# Substitutions in a minibinder against ribosome-binding factor A

The target is ribosome-binding factor A from Eubacteriales.

Target sequence: MKNRRPEIVGDEMQKVISTIIATKLKDPRVPIMTSVTSVKMSRDLSHATVFISVYGDEKTQKEAMQAIEHAKGFIRYETVQEINLRVAPELSFKLDNTLNEALRMESLIEKTIKEDEARRIAREEREGKNEESGES

Starting binder sequence: SPKKDLKDSIKFFKRIIKIFKKMKKYLKSGKASKKMSKEIKNALKKLKKVIKNLKKEVKAQKFLVKILEKIEKINQ

Here is the predicted structure of the unmutated complex.
């Protein structure tokens, strides 16, 4: 049977760390809509990669991640208090790029639609001119 | 303020929902390349989780605003 303990602990870590960031981290660089989207635990539970969603532009995201990184020790300490783990895992924080990827994709879709429409209009104008020229 | 925060969060949530729907519509249109379709599908999967979390956050903010309005009314 597959060992699911790292996934179970990861899911619990996600909830706890997201709450700690939202309610106990009083740094103004961290926007209100900041949350933990997932936690990837190592098999031996010694390391946790914590993915953070930050709403804002690149500067806002960079500053928020710096604030969270600066508070790593506090977050690790608070997490141990909430989860009954024998040894606190090392934490690595990474920006979740889901929002940035969604915005990029929206922009690409809009650009593609505009380009397709422009080509259609140009083709229709050329076809219209050919029809007029064919009428003598 | 909690009311301003709620308003901003609702605006952001609606923006993300609009993006999600636009991506789904474009995928269904069949106009996307194979590569673009794969990227859209992956982005939609990840975005569903973000939407779920945002919905919970907006709901929590609505509850907070309601409580604060109730407390303000009592103090009058």
């Amino acid at each position: 049977m597959k060992n699911r303990r790292p996934e179970i602990v990861g899911d619990e870590m996600q909830k706890v760390i997201s709450t700690i960031i939202a309610t106990k981290l009083k740094d103004p660089r961290v926007p209100i809509m900041t949350s933990v989207t997932s936690v990837k635990m190592s098999r031996d539970l010694s390391h946790a990669t914590v993915f953070i969603s930050v709403y804002g532009d690149e500067k806002t995201q960079k500053e928020a991640m710096q604030a969270i990184e600066h508070a790593k020790g506090f977050i690790r300490y608070e997490t141990v208090q909430e989860i009954n783990l024998r040894v606190a895992p090392e934490l690595s924080f990474k920006l979740d790029n889901t929002l940035n990827e969604a915005l990029r994709m929206e922009s690409l879709i809009e650009k593609t639609i505009k380009e397709d429409e422009a080509r259609r209009i140009a083709r229709e104008e050329r076809e219209g001119k050919n029809e007029e020229s064919g009428e003598s | 303020s909690p009311k301003k925060d709620l308003k901003d969060s609702i605006k952001f949530f609606k923006r993300i929902i609009k993006i999600f729907k636009k991506m789904k519509k474009y995928l269904k249109s069949g106009k996307a390349s194979k590569k673009m379709s794969k990227e859209i599908k992956n982005a939609l999967k990840k975005l569903k989780k973000v939407i779920k979390n945002l919905k919970k956050e907006v709901k929590a903010q609505k509850f907070l605003v309601k409580i604060l309005e109730k407390i303000e009314k009592i103090n009058q």

All structures and binding outcomes here come from computational prediction, and none has been measured.

## Along the target helix around Met105

Step 1. Statement: p.Met23Gly with p.Leu47Tyr in the binder would impair recognition of the target. True?

Result: True, predicted recognition is greatly impaired. Binder Met23 rests against target Met105 and Ile109, while glycine only grazes Ile109 and Ile113. Binder position 47 leaves target Thr98 and Ala102 for Met105, and the binder docks differently. Losing one hydrophobic side chain while enlarging another probably spoils the fit. The starting design remains the parent sequence, the best so far, on which the next step builds.

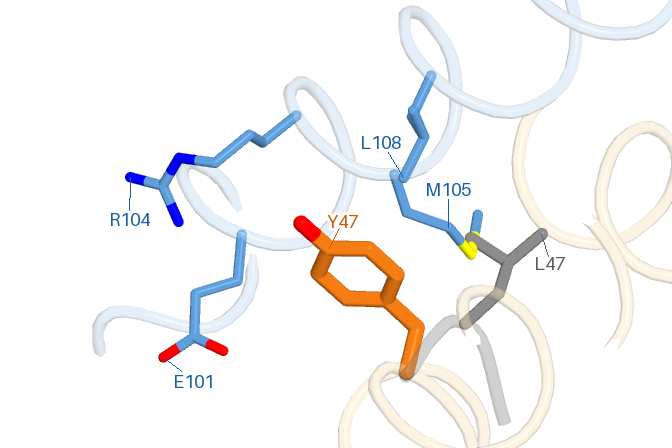
Binder p.Leu47Tyr near target Glu101, Arg104, Met105 and Leu108, with the old binder overlaid on the new pose, the old side chain gray, the new one orange and target residues blue. Throughout, dashed lines are the polar contacts of just the one model drawn; the text counts only contacts that most of the models share.

Step 2. Do p.Ser9Val and p.Ile40Phe leave the target bound more firmly than the parent sequence does?

Result: No, about as firmly in the prediction. In binder helix 1, Val9 keeps target Met33 and adds Ile32. In helix 2, Phe40 keeps target Met105 and adds Ile109, but binder Met36 loses both, suggesting that packing is merely redistributed. Neither substitution is kept.

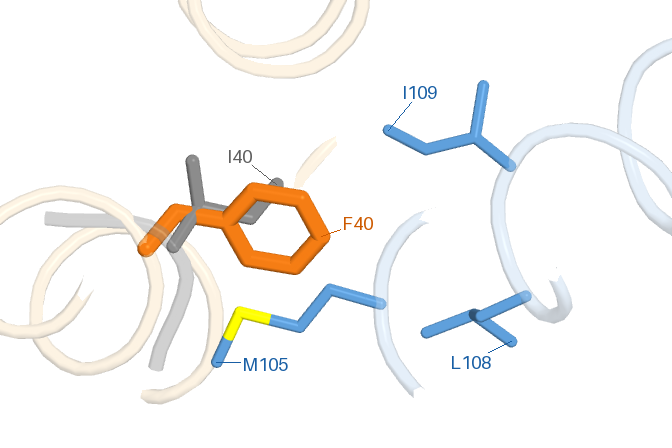
Binder p.Ile40Phe beside target Met105, Leu108 and Ile109.

Step 3. Will the target be bound less tightly after p.Ile19Tyr, p.Lys49Ile and p.Glu57Lys?

Result: Yes, predicted binding is far weaker. In the parent sequence, Ile19 lies against target Ala102 and Glu106, Lys49 brushes target Thr37, and Glu57 meets target Met33. The variant cannot be placed reliably, so there are no new contacts to explain the loss. It is discarded.

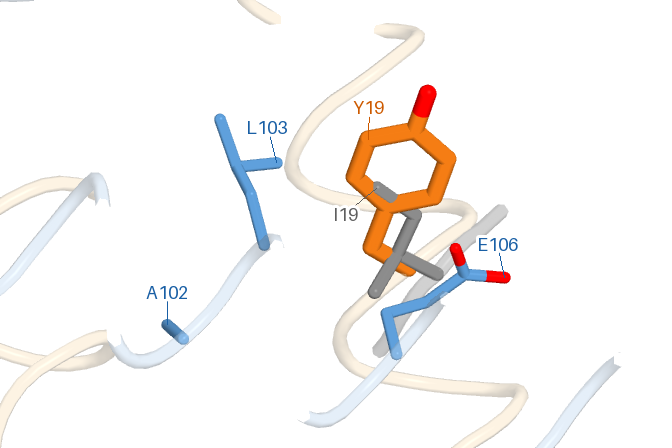
Binder p.Ile19Tyr with target Ala102, Leu103 and Glu106.

Step 4. Are p.Ser9Trp, p.Ile19Leu and p.Gln61Ala a gain-of-affinity combination?

Result: No, they reduce predicted affinity. Binder Leu19 adds target Leu103 to its neighbours, and Ala61 gives up a faint touch on target Ile32 and Met33. Binder Trp9 stays on Met33, but binder Leu54 and Glu57 lose it. The bulky indole may crowd helix 2 away, though its effect is not isolated. The parent sequence stands.

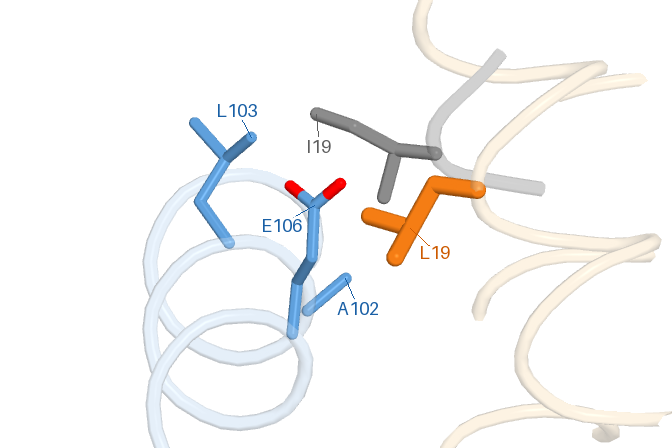
Binder p.Ile19Leu facing target Ala102, Leu103 and Glu106.

Step 5. Statement: p.Arg15Leu with p.Ile40Val would impair recognition of the target. True?

Result: True, modelled recognition is impaired. Binder Arg15 forms a salt bridge with target Glu106, whereas uncharged Leu15 only skims target Tyr55. The shorter Val40 still reaches target Met105, but binder Tyr26 and Met36 lose target Ile113 and Ile109, respectively. Lost charge pairing and thinner packing could both contribute. Both substitutions are dropped.

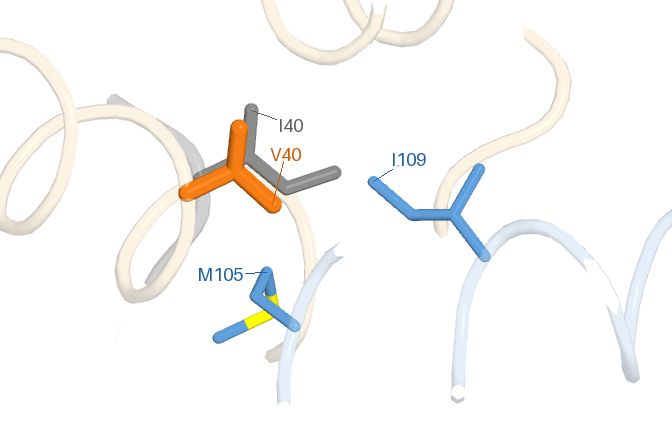
Binder p.Ile40Val near target Met105 and Ile109.

## Charged side chains and the patch at target Tyr55

Step 6. Does p.Lys46Arg give a firmer hold on the target than the parent sequence has?

Result: No, the predicted hold is about the same. Binder Lys46, in helix 2, leans on target Thr98 and pairs with Glu101. Arginine's broader charged group keeps both, adding a salt bridge to target Asp96 and a hydrogen bond to Thr98. These may earn little because polar groups must shed water to pair. Lysine stays.

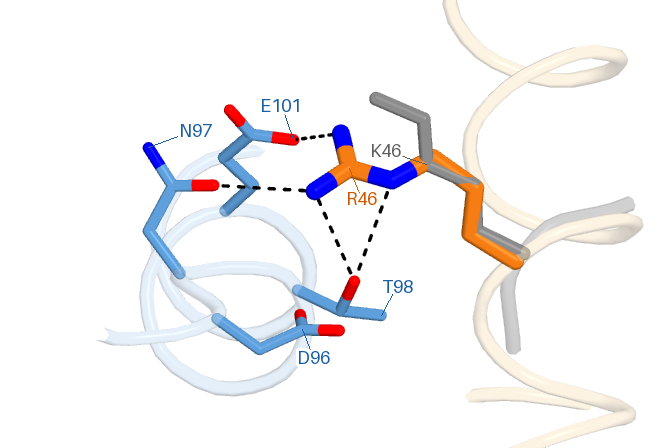
Binder p.Lys46Arg among target Asp96, Asn97, Thr98 and Glu101.

Step 7. Will the target be bound less tightly after p.Asp5Ile, p.Phe12Ser and p.Lys46Gln?

Result: No, about equally tightly, as computed. Binder Ile5 stays on target Ile32, Ser12 keeps target Tyr55 but loses Leu99, and neutral Gln46 forfeits the salt bridge to target Glu101. Meanwhile, binder Phe13, Ile16 and Ile19 gain target Met33, Tyr55 and Leu103, respectively. Gains and losses may cancel, and the parent sequence is retained.

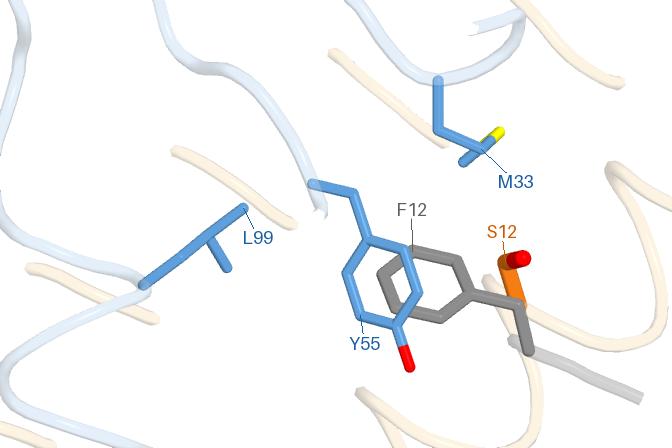
Binder p.Phe12Ser near target Met33, Tyr55 and Leu99.

Step 8. Is p.Glu39Ile a gain-of-affinity substitution?

Result: No, it lowers predicted affinity. Binder Glu39, in helix 2, touches target Met105 and forms a salt bridge with Arg104. Isoleucine preserves only the packing, and binder Met36 slips off target Ile109. An acid seems to suit this spot beside a positive charge better than a branched hydrocarbon does. Glu39 stays.

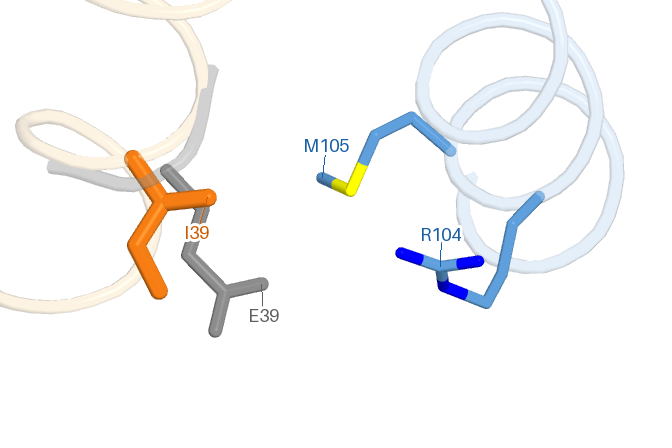
Binder p.Glu39Ile beside target Arg104 and Met105.

Step 9. Statement: p.Phe12Met, p.Tyr26Ile and p.Lys49Thr together would impair recognition of the target. True?

Result: True, predicted recognition suffers badly. The binder shifts, with Met12 touching target Met33 and Tyr55 in place of Tyr55 and Leu99. Binder Tyr26 covers target Ile109 and Ile113, but neither Ile26 nor Thr49 makes a lasting contact. Losing the ring's reach may loosen that end of the interface, although the three effects cannot be separated. None is kept.

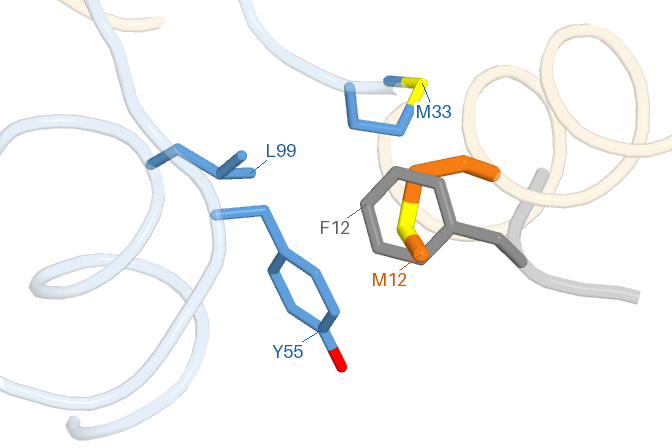
Binder p.Phe12Met with target Met33, Tyr55 and Leu99.

Step 10. Do p.Asp5Val, p.Ser9Val and p.Met23Ile leave the target more firmly bound?

Result: No, less firmly in the model. The binder's new valines keep the contacts with target Ile32 and Met33, and Ile23 adds target Ala102 to Met105 and Ile109. Yet binder helix 2 loses packing at Met36 and Leu54, along with the Glu39 salt bridge. Three side chains that branch near the backbone may alter how the helices sit. The parent sequence is unchanged.

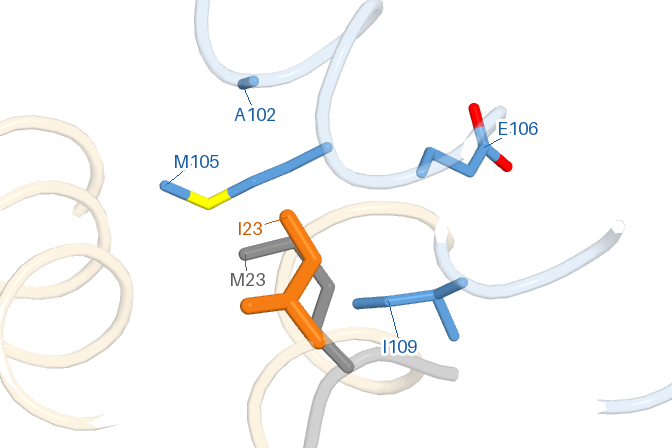
Binder p.Met23Ile facing target Ala102, Met105, Glu106 and Ile109.

Step 11. Will the target be bound less tightly after p.Phe12Ala?

Result: No, it is predicted to be bound more tightly. Binder Ala12 keeps target Tyr55 and gives up Leu99, while binder Ile16 gains Tyr55 and binder Ile19 gains target Leu103. A small, helix-friendly residue plausibly lets helix 1 settle against the target. The serine variant in step 7 gains these contacts too without a net benefit, but serine favors helices less and comes with other substitutions. Ala12 enters the parent sequence.

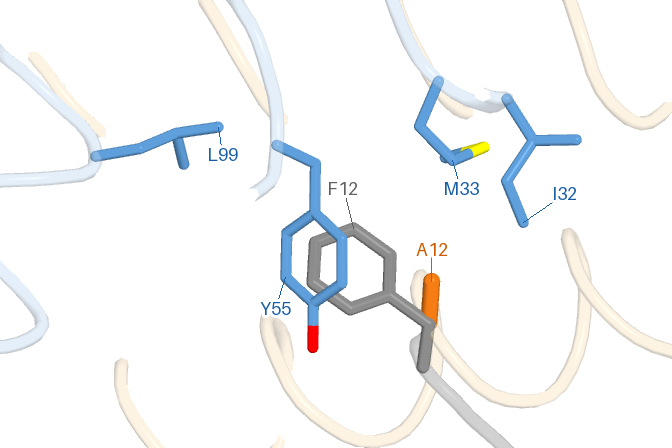
Binder p.Phe12Ala near target Ile32, Met33, Tyr55 and Leu99.

## The target's strands and the adjoining helix

Step 12. Are p.Ile40Met and p.Leu54Phe a gain-of-affinity pair?

Result: Yes, predicted affinity improves. Binder Met40 touches target Met105 and Ile109, as Ile40 does in the current parent sequence. Binder Phe54 extends from target Met33 to Tyr55, binder Asn53 gains a hydrogen bond to target Ser35, and binder Ala43 meets target Met105. Some packing on target Ile109 and Ile113 is lost. The flexible methionine, the broader ring or both may seat helix 2 better. Both are carried forward.

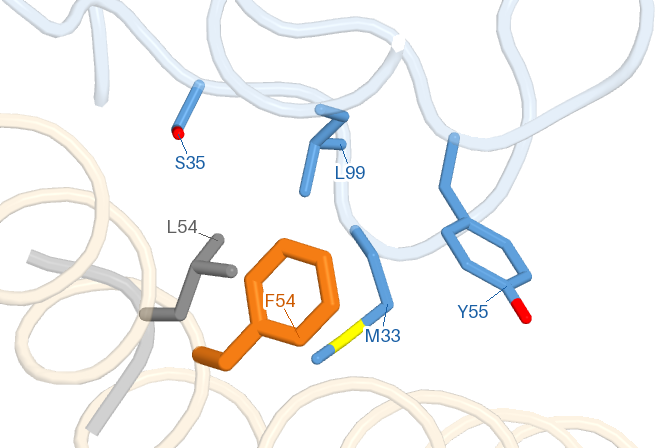
Binder p.Leu54Phe among target Met33, Ser35, Tyr55 and Leu99.

Step 13. Statement: p.Lys31Val with p.Val50Tyr would impair recognition of the target. True?

Result: True, recognition is expected to weaken. Lys31, in the binder's loop, pairs with target Asp116, a salt bridge that valine cannot make. Binder Tyr50 keeps target Thr98 and Leu99 and adds a hydrogen bond to target Ser53, but binder Ala43 and Asn53 lose packing. The missing charge, or crowding by the ring, may outweigh the new bond. Neither is adopted.

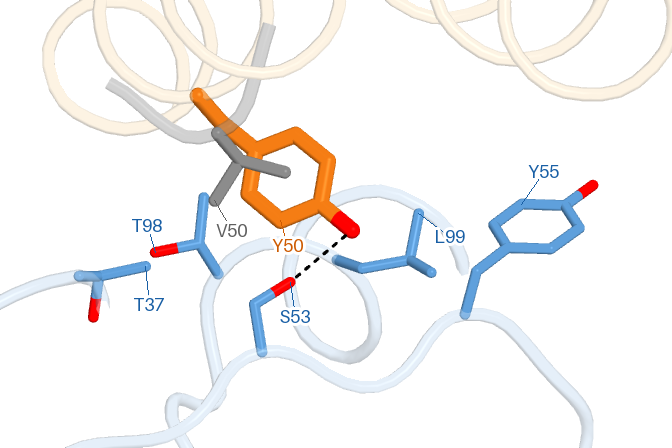
Binder p.Val50Tyr near target Thr37, Ser53, Tyr55, Thr98 and Leu99.

Step 14. Does p.Phe54Ile leave the target bound more firmly than the parent sequence does?

Result: No, far less firmly in the prediction. Binder Ile54 retains target Met33 but loses Tyr55. Binder Ile16 also loses Tyr55, and the hydrogen bond from binder Asn53 to target Ser35 breaks. Isoleucine's branching near the backbone may fit poorly here and disturb its neighbours, so the cost need not come from the missing ring alone. Phe54 stays.

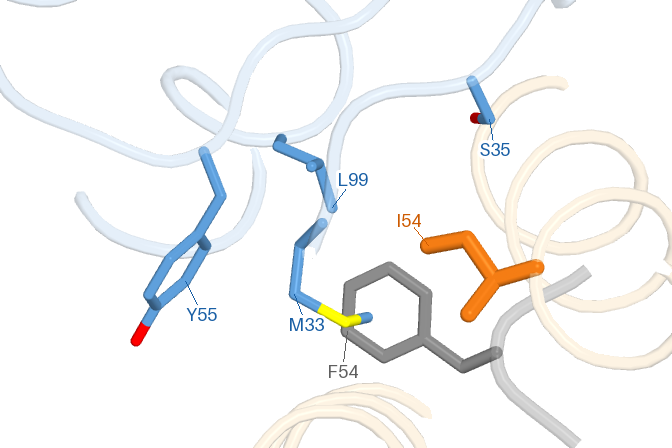
Binder p.Phe54Ile with target Met33, Ser35, Tyr55 and Leu99.

Step 15. Will the target be bound less tightly after p.Ile19His, p.Ala43Tyr and p.Val58Thr?

Result: Yes, much less tightly, as modelled. Binder His19 hydrogen-bonds to target Glu106 but loses Leu103, and binder Arg15 loses its salt bridge to Glu106. Binder Tyr43 spreads over target Thr98, Glu101, Ala102 and Met105, while binder Met23 and Leu47 come off Ala102. Binder Thr58 loses a marginal touch on target Met33. Added polarity and bulk around Ala102 probably disrupt the central packing. All three are dropped.

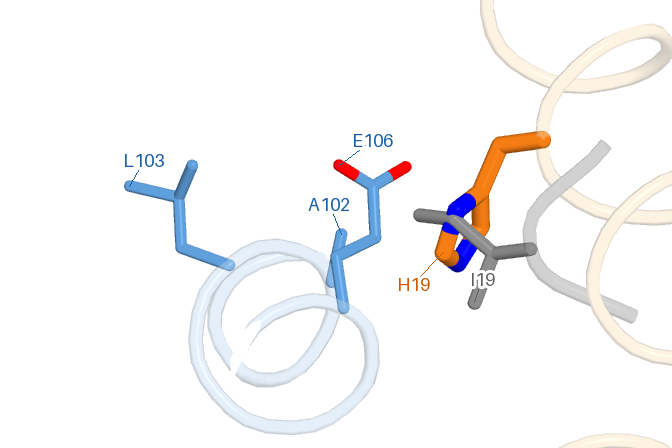
Binder p.Ile19His facing target Ala102, Leu103 and Glu106.

Step 16. Are p.Ala43Ile, p.Asn53Leu and p.Glu57Ile a gain-of-affinity combination?

Result: Yes, computed affinity improves. Binder Ile43 reaches target Glu101 and Ala102 as well as Met105. Binder Leu53 exchanges hydrogen bonds to target Ser35 and the Val36 backbone for packing across Ser35 and Thr37. Binder Ile57 covers target Ile32 in addition to Met33. Medium-sized hydrophobic side chains appear to extend the contact face of helix 2, though none can be credited alone. All three join the parent sequence.

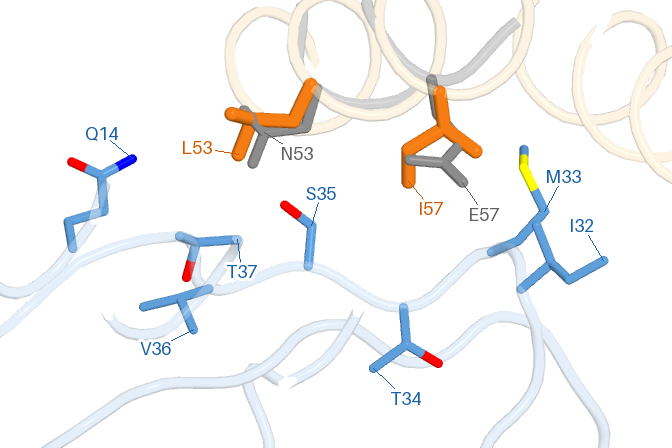
Binder p.Asn53Leu and p.Glu57Ile along target Ile32 through Thr37, with target Gln14.

## From target Met33 across to Glu110

Step 17. Statement: p.Asp5Leu, p.Phe13Val and p.Ile16His together would impair recognition of the target. True?

Result: True, predicted recognition falls sharply. Binder Ile16 nestles against target Tyr55 and Leu99, whereas His16 meets target Ala102 and hydrogen-bonds to its backbone in a different binding arrangement. Binder position 5 moves from target Ile32 to Met33 and Tyr55, and position 13 loses its slight contact. A polar ring may be unsuited to the hydrophobic site of Ile16, though the other substitutions could contribute. The parent sequence stands.

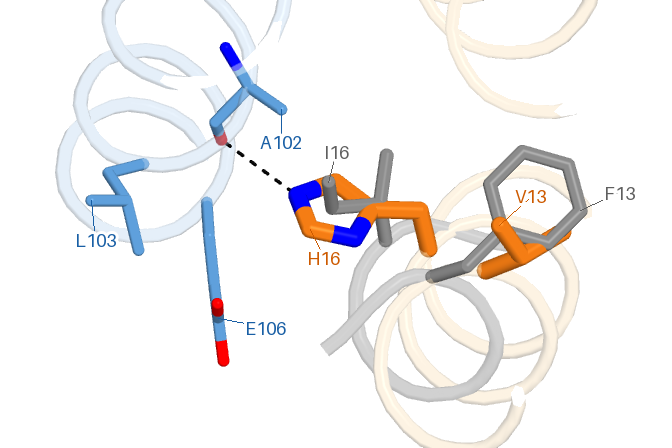
Binder p.Ile16His and p.Phe13Val with target Ala102, Leu103 and Glu106, the old binder overlaid on the new pose.

Step 18. Does p.Phe54Ser give a firmer hold on the target?

Result: No, the predicted hold is about as firm. Binder Phe54 now touches target Met33, Thr34, Ser35, Ser53, Tyr55 and Leu99, and serine keeps only Met33. The contacts do not explain why this costs so little. Serine may avoid an awkward fit that isoleucine has in step 14, or binder Leu53 and Ile57 may now secure the region. Phe54 is retained.

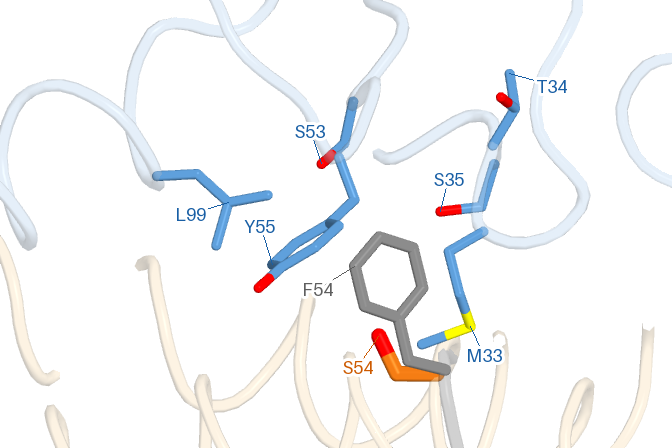
Binder p.Phe54Ser among target Met33, Thr34, Ser35, Ser53, Tyr55 and Leu99.

Step 19. Will the target be bound less tightly after p.Lys22Tyr?

Result: No, about equally tightly in the model. Binder Lys22, in helix 1, lies along target Glu106 and Ile109 and forms salt bridges with Glu106 and Glu110. Tyrosine rests against all three and hydrogen-bonds to Glu110, which may compensate for the lost charge. The substitution is not kept.

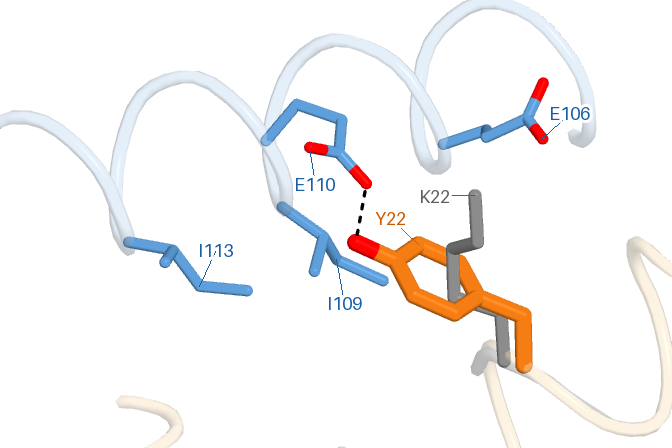
Binder p.Lys22Tyr beside target Glu106, Ile109, Glu110 and Ile113.

## The whole interface

The best design is the one from step 16, which is predicted to bind far better than the start and has a confidently modelled interface. It carries p.Phe12Ala, p.Ile40Met, p.Ala43Ile, p.Asn53Leu, p.Leu54Phe and p.Glu57Ile.

Final binder sequence: SPKKDLKDSIKAFKRIIKIFKKMKKYLKSGKASKKMSKEMKNILKKLKKVIKLFKKIVKAQKFLVKILEKIEKINQ

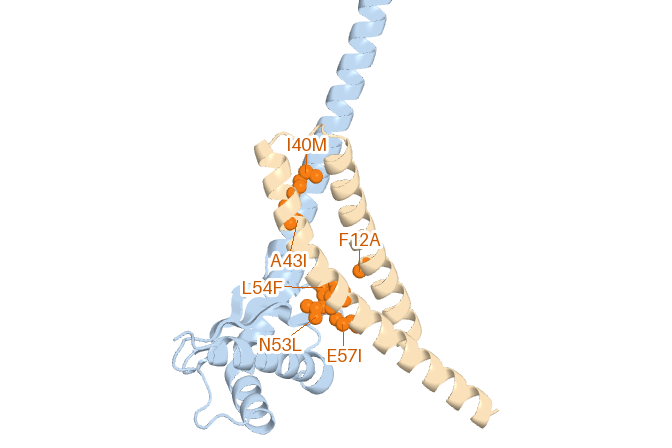
The whole final complex, with the target pale blue, the binder pale orange and side chains that differ from the start as orange spheres.

The predictions favor a binder that covers two neighbouring surfaces. Against the target helix from Thr98 to Ile113, they favor aliphatic side chains at binder positions 19, 43, 47 and 50, methionines at 23, 36 and 40, and the reach of Tyr26. Against target Ile32, Met33, Tyr55 and the adjoining strands, they favor a small Ala12 beside a hydrophobic Ile16, with Leu53 and Ile57 on helix 2. Binder position 54 accommodates phenylalanine and, in the final background, serine.

Around this core, the predictions favor complementary charges, such as binder Arg15 near target Glu106 and, at least in the starting background, binder Glu39 near target Arg104. Binder position 22 tolerates tyrosine, and 46 tolerates arginine.

They disfavor isoleucine at binder positions 39 and 54, each tested alone. On the less direct evidence of combined substitutions, they also disfavor glycine at 23, polar rings at 16 or 19, and bulky tyrosines at 43, 47 or 50. Overall, they favor side chains that fit without displacing their neighbours, since an added contact alone does not ensure a gain in predicted affinity.